Client: A phenylalanine at the end of a helix, beside an isoleucine and amid charged residues, marks the site on my target, a probable acetolactate synthase small subunit.

The target sequence is MKHTIAVLVENKPGVLARVAGLFRRRGFNIESLTVGTTERDDLSRMTIVVEGDDKVVEQVIKQLNKLIETIKVSEITESSVERELCLIRVHAPPEKRGEIVELTNIFRARIVDVSRDSFIIEVTGDEDKVSAFIDLMRQYGIKELARTGKVAMVRGNKK

The starting 90-residue minibinder is GLKEAKNFKRTLLKFFRSLLRFLKRVADGFDSGMTPEESTESFKLAKRLILKRKKAHPQYSKLYSKAYRKLSKLYKRFIAVAKAKKAAAQ

Folding the sequences together gives this model.
Amino acid sequence: MKHTIAVLVENKPGVLARVAGLFRRRGFNIESLTVGTTERDDLSRMTIVVEGDDKVVEQVIKQLNKLIETIKVSEITESSVERELCLIRVHAPPEKRGEIVELTNIFRARIVDVSRDSFIIEVTGDEDKVSAFIDLMRQYGIKELARTGKVAMVRGNKK
Amino acid sequence: GLKEAKNFKRTLLKFFRSLLRFLKRVADGFDSGMTPEESTESFKLAKRLILKRKKAHPQYSKLYSKAYRKLSKLYKRFIAVAKAKKAAAQ
């Protein structure tokens, strides 16, 4: 079972390494980790996806809270907005370009680079959307693939 | 040859699975990052693509027709969900 954890930390040297080291020492199975600055220069936010049961998630949260730099740890698996950006370099000989453009449009992705025999395509969405698009592009040949990993944020209150 | 025809059919089935997996989530109301108008256009483009490829590969006409029917059912569900959301907002 996948769990999504948001971690707000002080933006200080070595914090990312300490988080990664914690996961390594405890044997937690990380599916993905993303990190970026926030609206405050002194704070960074991580989105961490871990594989495990509820017990594993509780231990992950407990251990992350022990880090001095940790401001807040939240389990946000339910009711969150999730996005990943993916760039795909796909083989696109002239006779296949029309097909690739059609699929790109169906997924509302964007061709961001055109070369003699390839496209770079940007797709954003949740994991299922991005994975489905990648699967469709395999038939043309994927030359290069870059995925950011998940960024997630809890949805607003429902009334 | 026979081996090449078997590989093409396998590739075609994977293509349908991936395309329909995405559009099924759209029809079920999962967050696709698309407006209802954008989602409608995606369904229309997918239906057009399947019909175009069916015409180009008559030997697989039955498989394309099956995918088209599945896509049409998903589109009807999408429209029904969109209507329900519009009515609830009024």
């Amino acid at each position: 079972m996948k769990h999504t954890i948001a971690v707000l930390v002080e933006n200080k040297p070595g914090v990312l390494a300490r988080v990664a080291g914690l996961f390594r020492r405890r044997g937690f199975n990380i599916e993905s980790l993303t990190v970026g600055t926030t609206e405050r220069d002194d704070l960074s936010r991580m989105t961490i996806v871990v594989e495990g049961d509820d017990k594993v998630v509780e231990q992950v949260i407990k251990q992350l809270n022990k880090l001095i730099e940790t401001i807040k740890v939240s389990e946000i698996t339910e009711s969150s907005v999730e996005r990943e950006l993916c760039l795909i370099r796909v083989h696109a000989p002239p006779e296949k370009r029309g097909e690739i453009v059609e699929l790109t449009n169906i997924f509302r992705a964007r061709i961001v680079d055109v070369s003699r025999d390839s496209f770079i395509i940007e797709v954003t969405g949740d994991e299922d959307k991005v994975s489905a698009f990648i699967d469709l592009m395999r038939q043309y040949g994927i030359k290069e693939l870059a995925r950011t990993g998940k960024v997630a944020m809890v949805r607003g209150n429902k009334k | 040859g026979l081996k090449e025809a078997k590989n093409f059919k396998r590739t075609l089935l994977k293509f349908f699975r991936s395309l329909l997996r995405f559009l099924k989530r759209v029809a079920d109301g999962f967050d696709s990052g698309m407006t209802p108008e954008e989602s409608t256009e995606s369904f229309k483009l997918a239906k057009r693509l399947i019909l175009k490829r069916k015409k180009a590969h008559p030997q697989y006409s039955k498989l394309y027709s099956k995918a088209y029917r599945k896509l049409s059912k998903l589109y009807k569900r999408f429209i029904a969900v969109a209507k329900a959301k519009k009515a609830a907002a009024q």

Consultant: Every structure and binding outcome here is a prediction from modelled complexes, not a measurement. Mutations are in the binder, and the partners we name for them are the target's. Each round is compared with the template, the best design so far.

Client: Round one is F15N+R25H, in helix 1. F15 rests on L103 and L136, and R25 forms salt bridges with D126 and D128. Is my colleague right that this variant binds more poorly?

Consultant: No, it is predicted to bind more strongly and becomes the template. N15 keeps L136 and hydrogen-bonds to Q139, while H25 hydrogen-bonds to D126 and lies against both aspartates. Either polar fit could explain the gain.

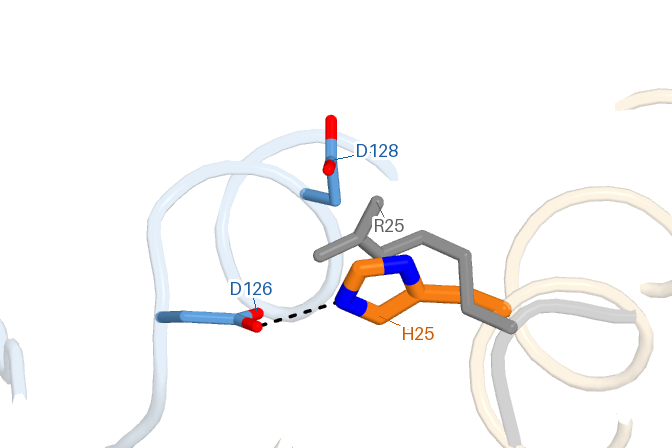
R25H beside D126 and D128, with the old side chain gray, the new one orange and target residues blue. The close-ups each come from a single predicted structure, whose polar contacts are dashed; some don't hold up in repeat predictions, and the text doesn't count them.

Client: F22, in helix 1, sits against I106, F107 and K129. Should F22M be avoided?

Consultant: Yes, predicted binding drops sharply, and no reliable pose emerges. Flexible methionine probably cannot replace the flat ring against F107.

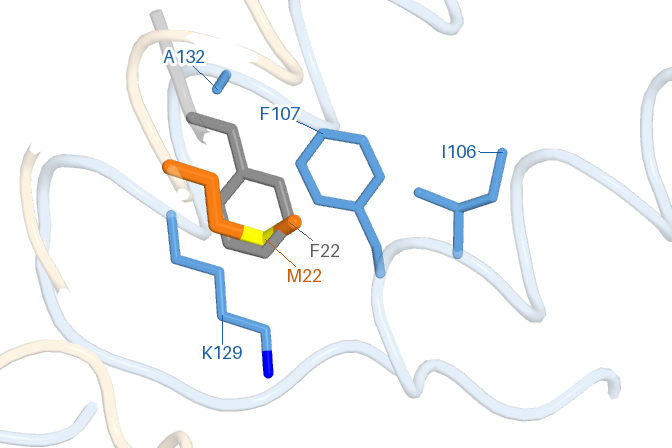
F22M with target I106, F107, K129 and A132.

Client: K52, in helix 2, pairs with E102. Does K52R weaken or strengthen the grip?

Consultant: Neither, the modelled grip is essentially unchanged, so K52 stays. Arginine makes the same salt bridge, suggesting either positive side chain serves.

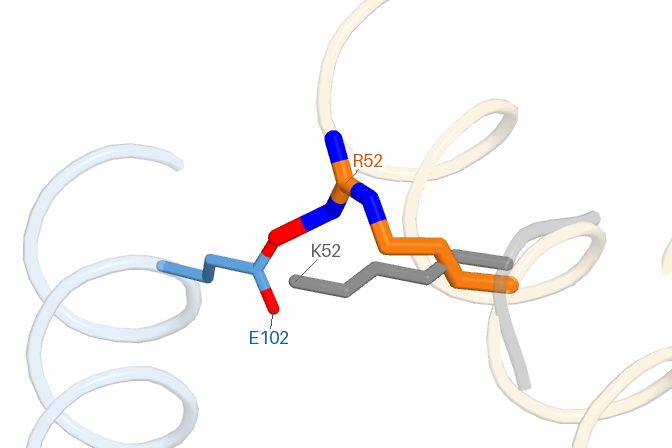
K52R beside target E102.

Client: Loop residue D31 forms salt bridges with R83 and R155. After D31V, does the binder attach better?

Consultant: No, it is predicted to attach far less well. Valine only grazes D126, and the likely cost is leaving those arginines without their negative partner.

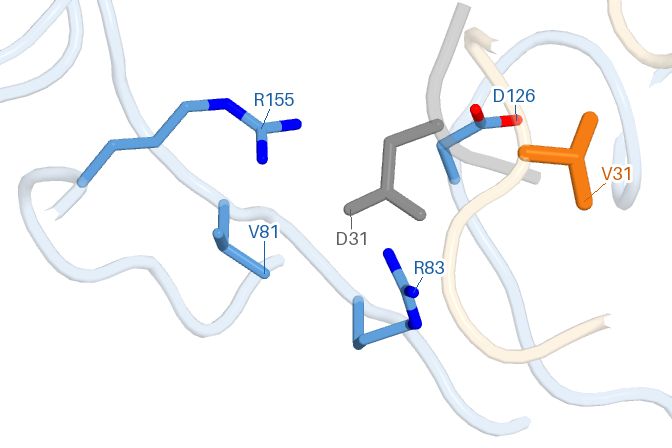
D31V with target V81, R83, D126 and R155.

Client: In helix 1, S18 touches L136, and F22 lies on I106, F107 and K129. Summarise the consequence of S18T+F22A.

Consultant: Greatly reduced predicted binding, with no dependable pose. Losing the ring is the likelier cause, given F22M, though S18T is not tested alone.

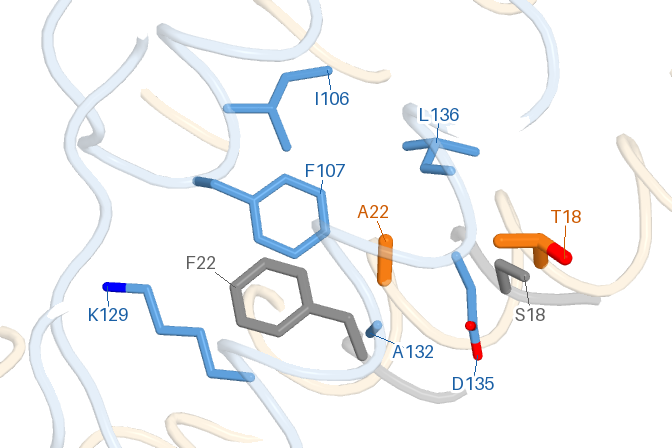
S18T+F22A with target I106, F107, K129, A132, D135 and L136.

Client: E38, in helix 2, forms a salt bridge with R108. My colleague expects E38R to bind more poorly. Is that so?

Consultant: Yes, far more poorly in the prediction. Arginine still touches R108, but the bridge is gone, as are those of the binder's D31. Repulsion between like charges may disturb the neighbouring loop.

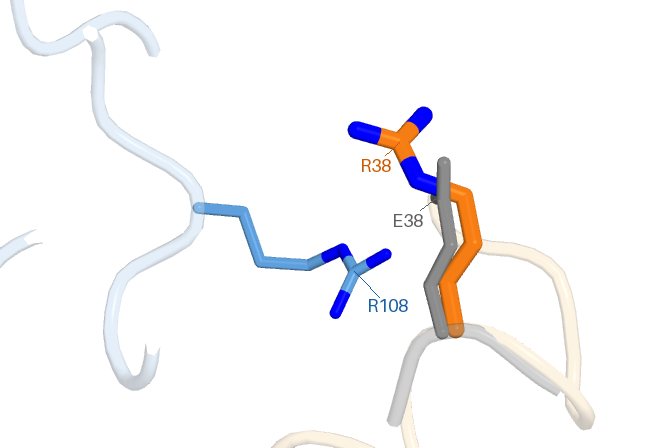
E38R beside target R108.

Client: In helix 1, N15 contacts L136 and Q139, while L19 skims I106, F107 and L136. Should I avoid N15Q+L19Q?

Consultant: Yes, computed binding falls steeply and the pose is uncertain. A polar amide at 19 may suit that greasy patch badly, but the longer side chain at 15 could also contribute.

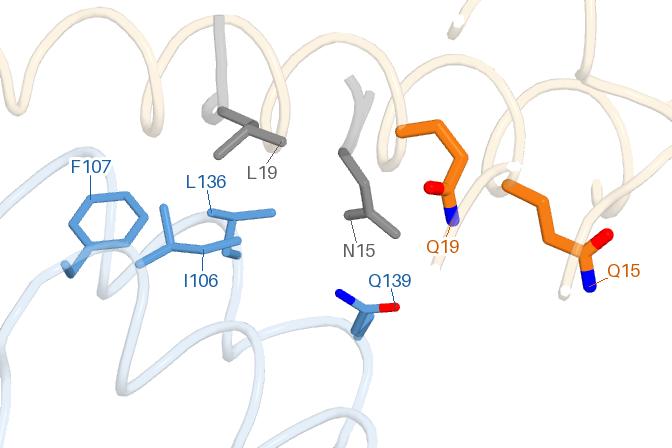
N15Q+L19Q laid onto the earlier design's pose, with target I106, F107, L136 and Q139.

Client: H25 contacts D126 and D128, and R53, in helix 2, pairs with E99. Does H25W+R53M loosen or tighten the hold?

Consultant: It is predicted to loosen it. Tryptophan hydrogen-bonds to both aspartates, but methionine hardly reaches E99, and the binder's F22 loses I106. The bulky ring may shift helix 1, though the mutations' effects cannot be separated.

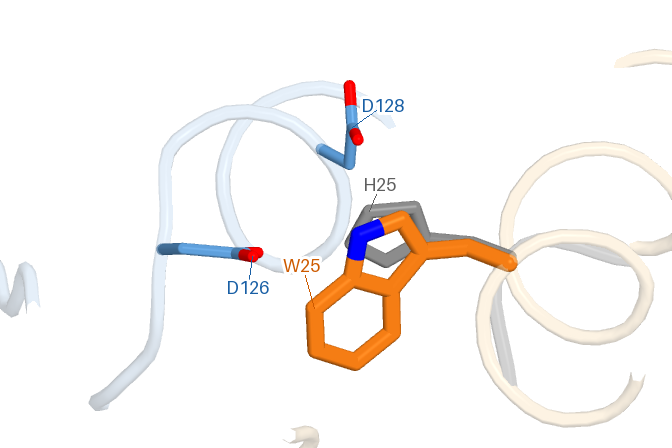
H25W beside target D126 and D128.

Client: L45, in helix 2, leans on N105 and I106. Does L45G improve attachment?

Consultant: No, modelled attachment is about as before, and L45 stays. Glycine scarcely touches I106, while the binder's R53 gains a bridge to E102. The leucine's packing seems dispensable, or is compensated.

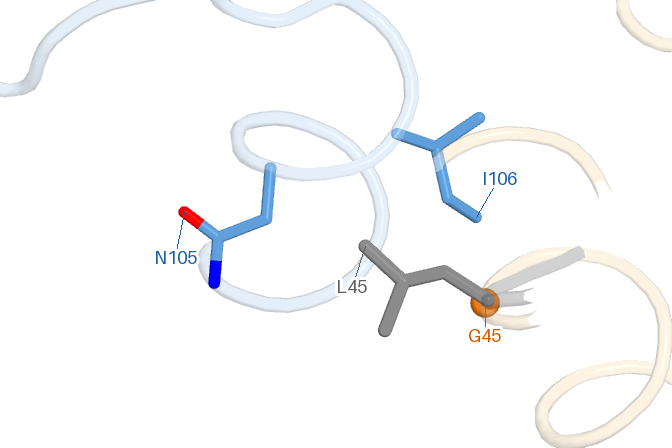
L45G with target N105 and I106.

Client: Loop residue S32 only brushes G125, D126 and K129. What does S32V mean for binding?

Consultant: Enhanced binding is predicted, and this becomes the template. Valine packs against K129, with a backbone hydrogen bond to it as well. Its branched shape probably suits the hydrocarbon stem of that lysine.

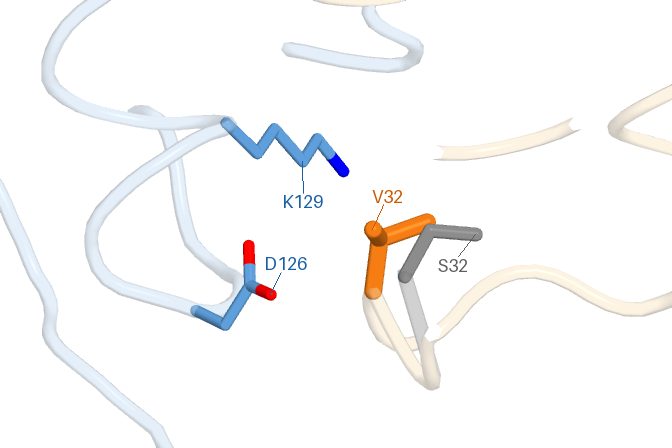
S32V with target D126 and K129.

Client: N15 contacts L136 and Q139, and F22 meets I106, F107 and K129. Does N15A+F22W bind worse, as my colleague thinks?

Consultant: Yes, much worse by the prediction. Tryptophan keeps those partners and adds A132, but alanine loses the Q139 hydrogen bond, and the binder's S18, R21 and H25 lose packing. Crowding by the larger ring, the lost bond, or both may be responsible.

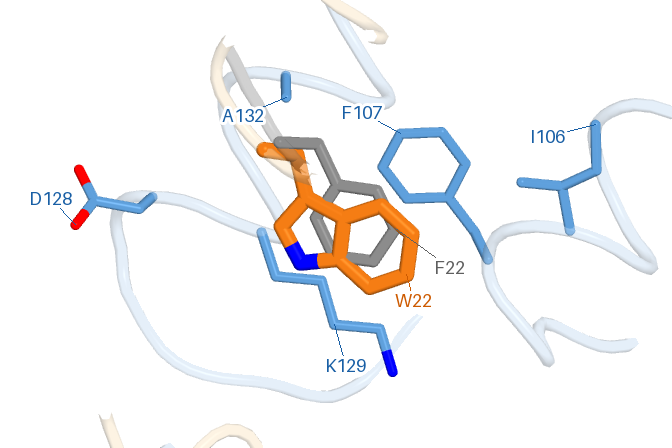
F22W with target I106, F107, D128, K129 and A132.

Client: Should N15H+D31I be avoided? N15 hydrogen-bonds to Q139, and D31 pairs with R83 and R155.

Consultant: Yes, predicted binding drops heavily, without a trustworthy pose. Removing the charge at 31 could suffice, judging by D31V, so histidine's effect remains unknown.

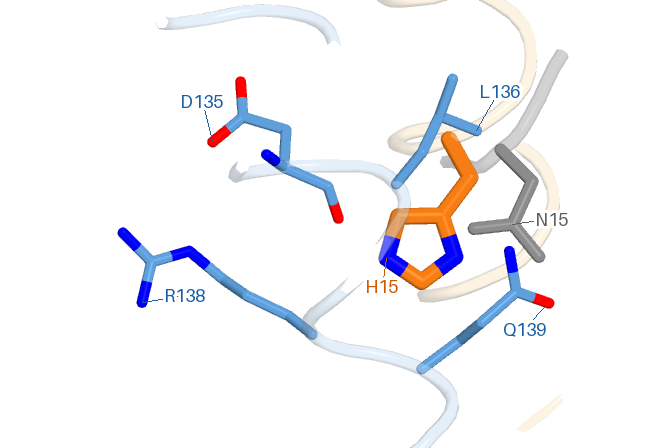
N15H with target D135, L136, R138 and Q139.

Client: V32 rests against K129. Does V32E weaken or strengthen the grip?

Consultant: It weakens the modelled grip. Glutamate gives up K129 and pairs with R155, while the binder's D31 loses its bridges to R83 and R155. The adjacent acids seem to compete.

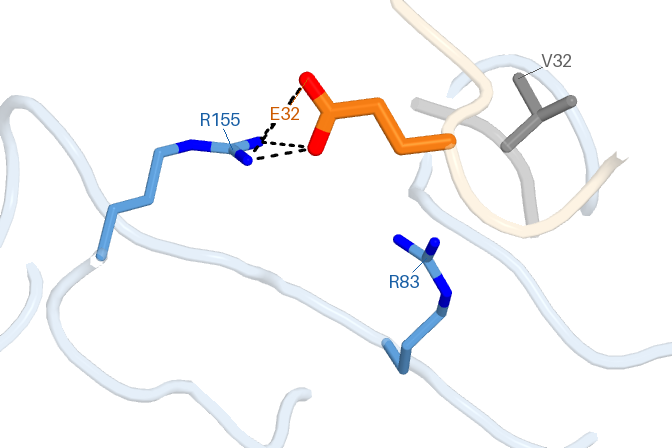
V32E with target R83 and R155, the old binder laid onto the new pose.

Client: R53 has a salt bridge to E99. Does the binder attach better after R53Q?

Consultant: No, about the same is predicted, so R53 stays. Glutamine makes little contact with E99, while the binder's L49 picks up L103. That bridge appears to matter little.

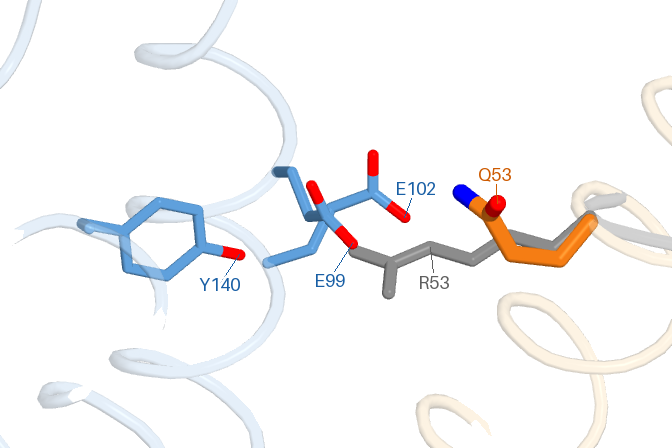
R53Q with target E99, E102 and Y140.

Client: In helix 2, E41 grazes R108 and R53 pairs with E99. Sum up E41L+R53H.

Consultant: Reduced predicted binding. Histidine hydrogen-bonds to E99 and leucine stays marginal to R108, but the binder's E38 loses its R108 bridge. That loss may be the cost, though neither mutation is isolated.

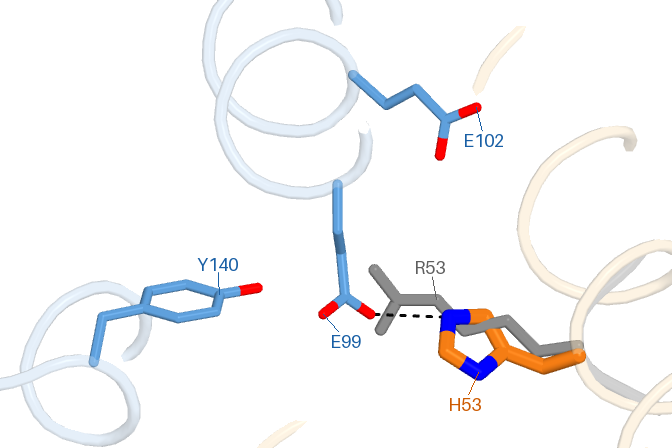
R53H with target E99, E102 and Y140.

Client: R21, in helix 1, touches A132 and pairs with D135. Is my colleague right to expect poorer binding from R21Y?

Consultant: No, computed binding is comparable, and R21 stays. Tyrosine instead lies against D128 and hydrogen-bonds to it, apparently an even trade.

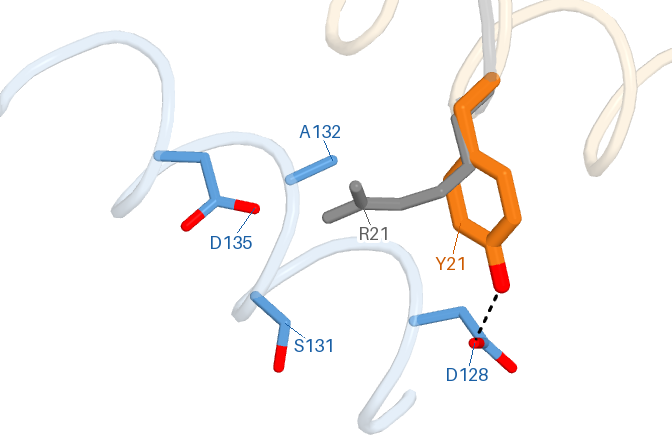
R21Y with target D128, S131, A132 and D135.

Client: S18 touches L136, while Y64, in helix 3, has no consistent target contact. Should S18I+Y64A be avoided?

Consultant: No, it boosts predicted binding and becomes the template. Isoleucine spreads over A132, D135 and L136, and the binder's L19 gains L103, although its R21, F22 and H25 lose some packing. Fuller nonpolar coverage is a plausible reason, but A64, still without steady contact, could act indirectly.

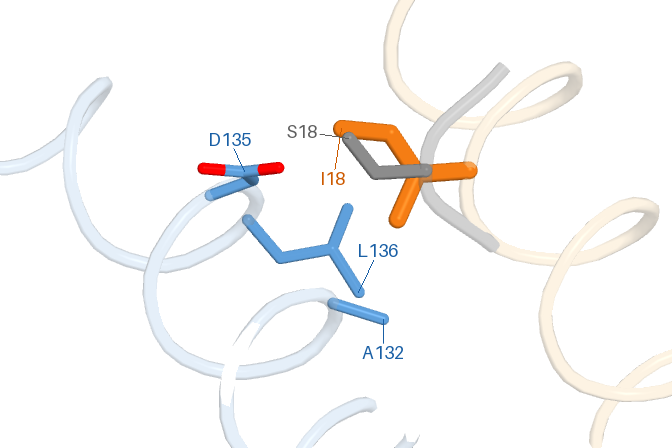
S18I with target A132, D135 and L136.

Client: V32 sits on K129. Does V32T weaken or strengthen the hold?

Consultant: Neither, the predicted hold is essentially unchanged, so V32 stays. Threonine touches K129 and its surroundings only lightly, while the binder's H25 gains contacts with D126 and D128. Its valine-like shape may be enough.

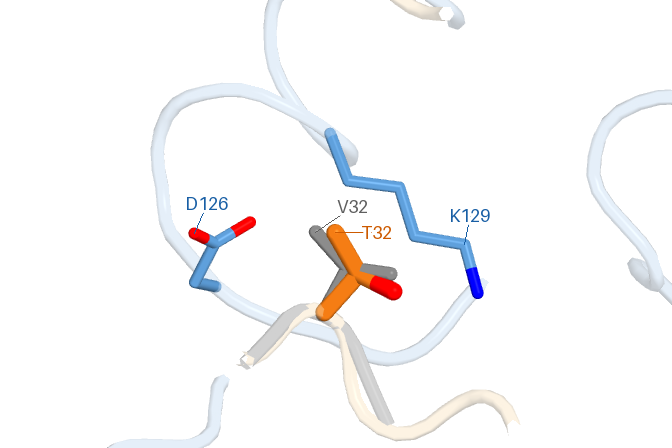
V32T with target D126 and K129.

Client: Which design is best overall?

Consultant: The one carrying F15N+S18I+R25H+S32V+Y64A. It is predicted to bind far better than the start, with a confidently modelled interface.

Its sequence is GLKEAKNFKRTLLKNFRILLRFLKHVADGFDVGMTPEESTESFKLAKRLILKRKKAHPQYSKLASKAYRKLSKLYKRFIAVAKAKKAAAQ

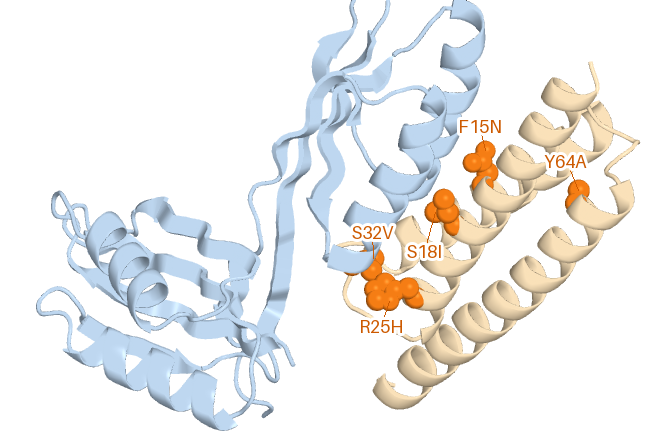
The whole final complex, target pale blue and binder pale orange, with side chains that differ from the start as orange spheres.

Client: What does this target want from a binder?

Consultant: The predictions favor a nonpolar centre bordered by matched charges. On the binder, that means phenylalanine at 22 against the target's F107 and K129, and acids at 31, facing R83 and R155, and at 38, facing R108. Position 32 suits a small branched side chain, valine or threonine, beside K129.

From combined mutations, and so less certainly, they favor isoleucine at 18 and leucine at 19 over the patch around the target's L136, with asparagine at 15 and histidine at 25 hydrogen-bonding to Q139 and D126. Binder positions 21, 45, 52 and 53 each tolerate a single substitution.

The predictions argue against replacing the binder's F22, removing the charge at 31, reversing it at 38, or adding a competing acid at 32.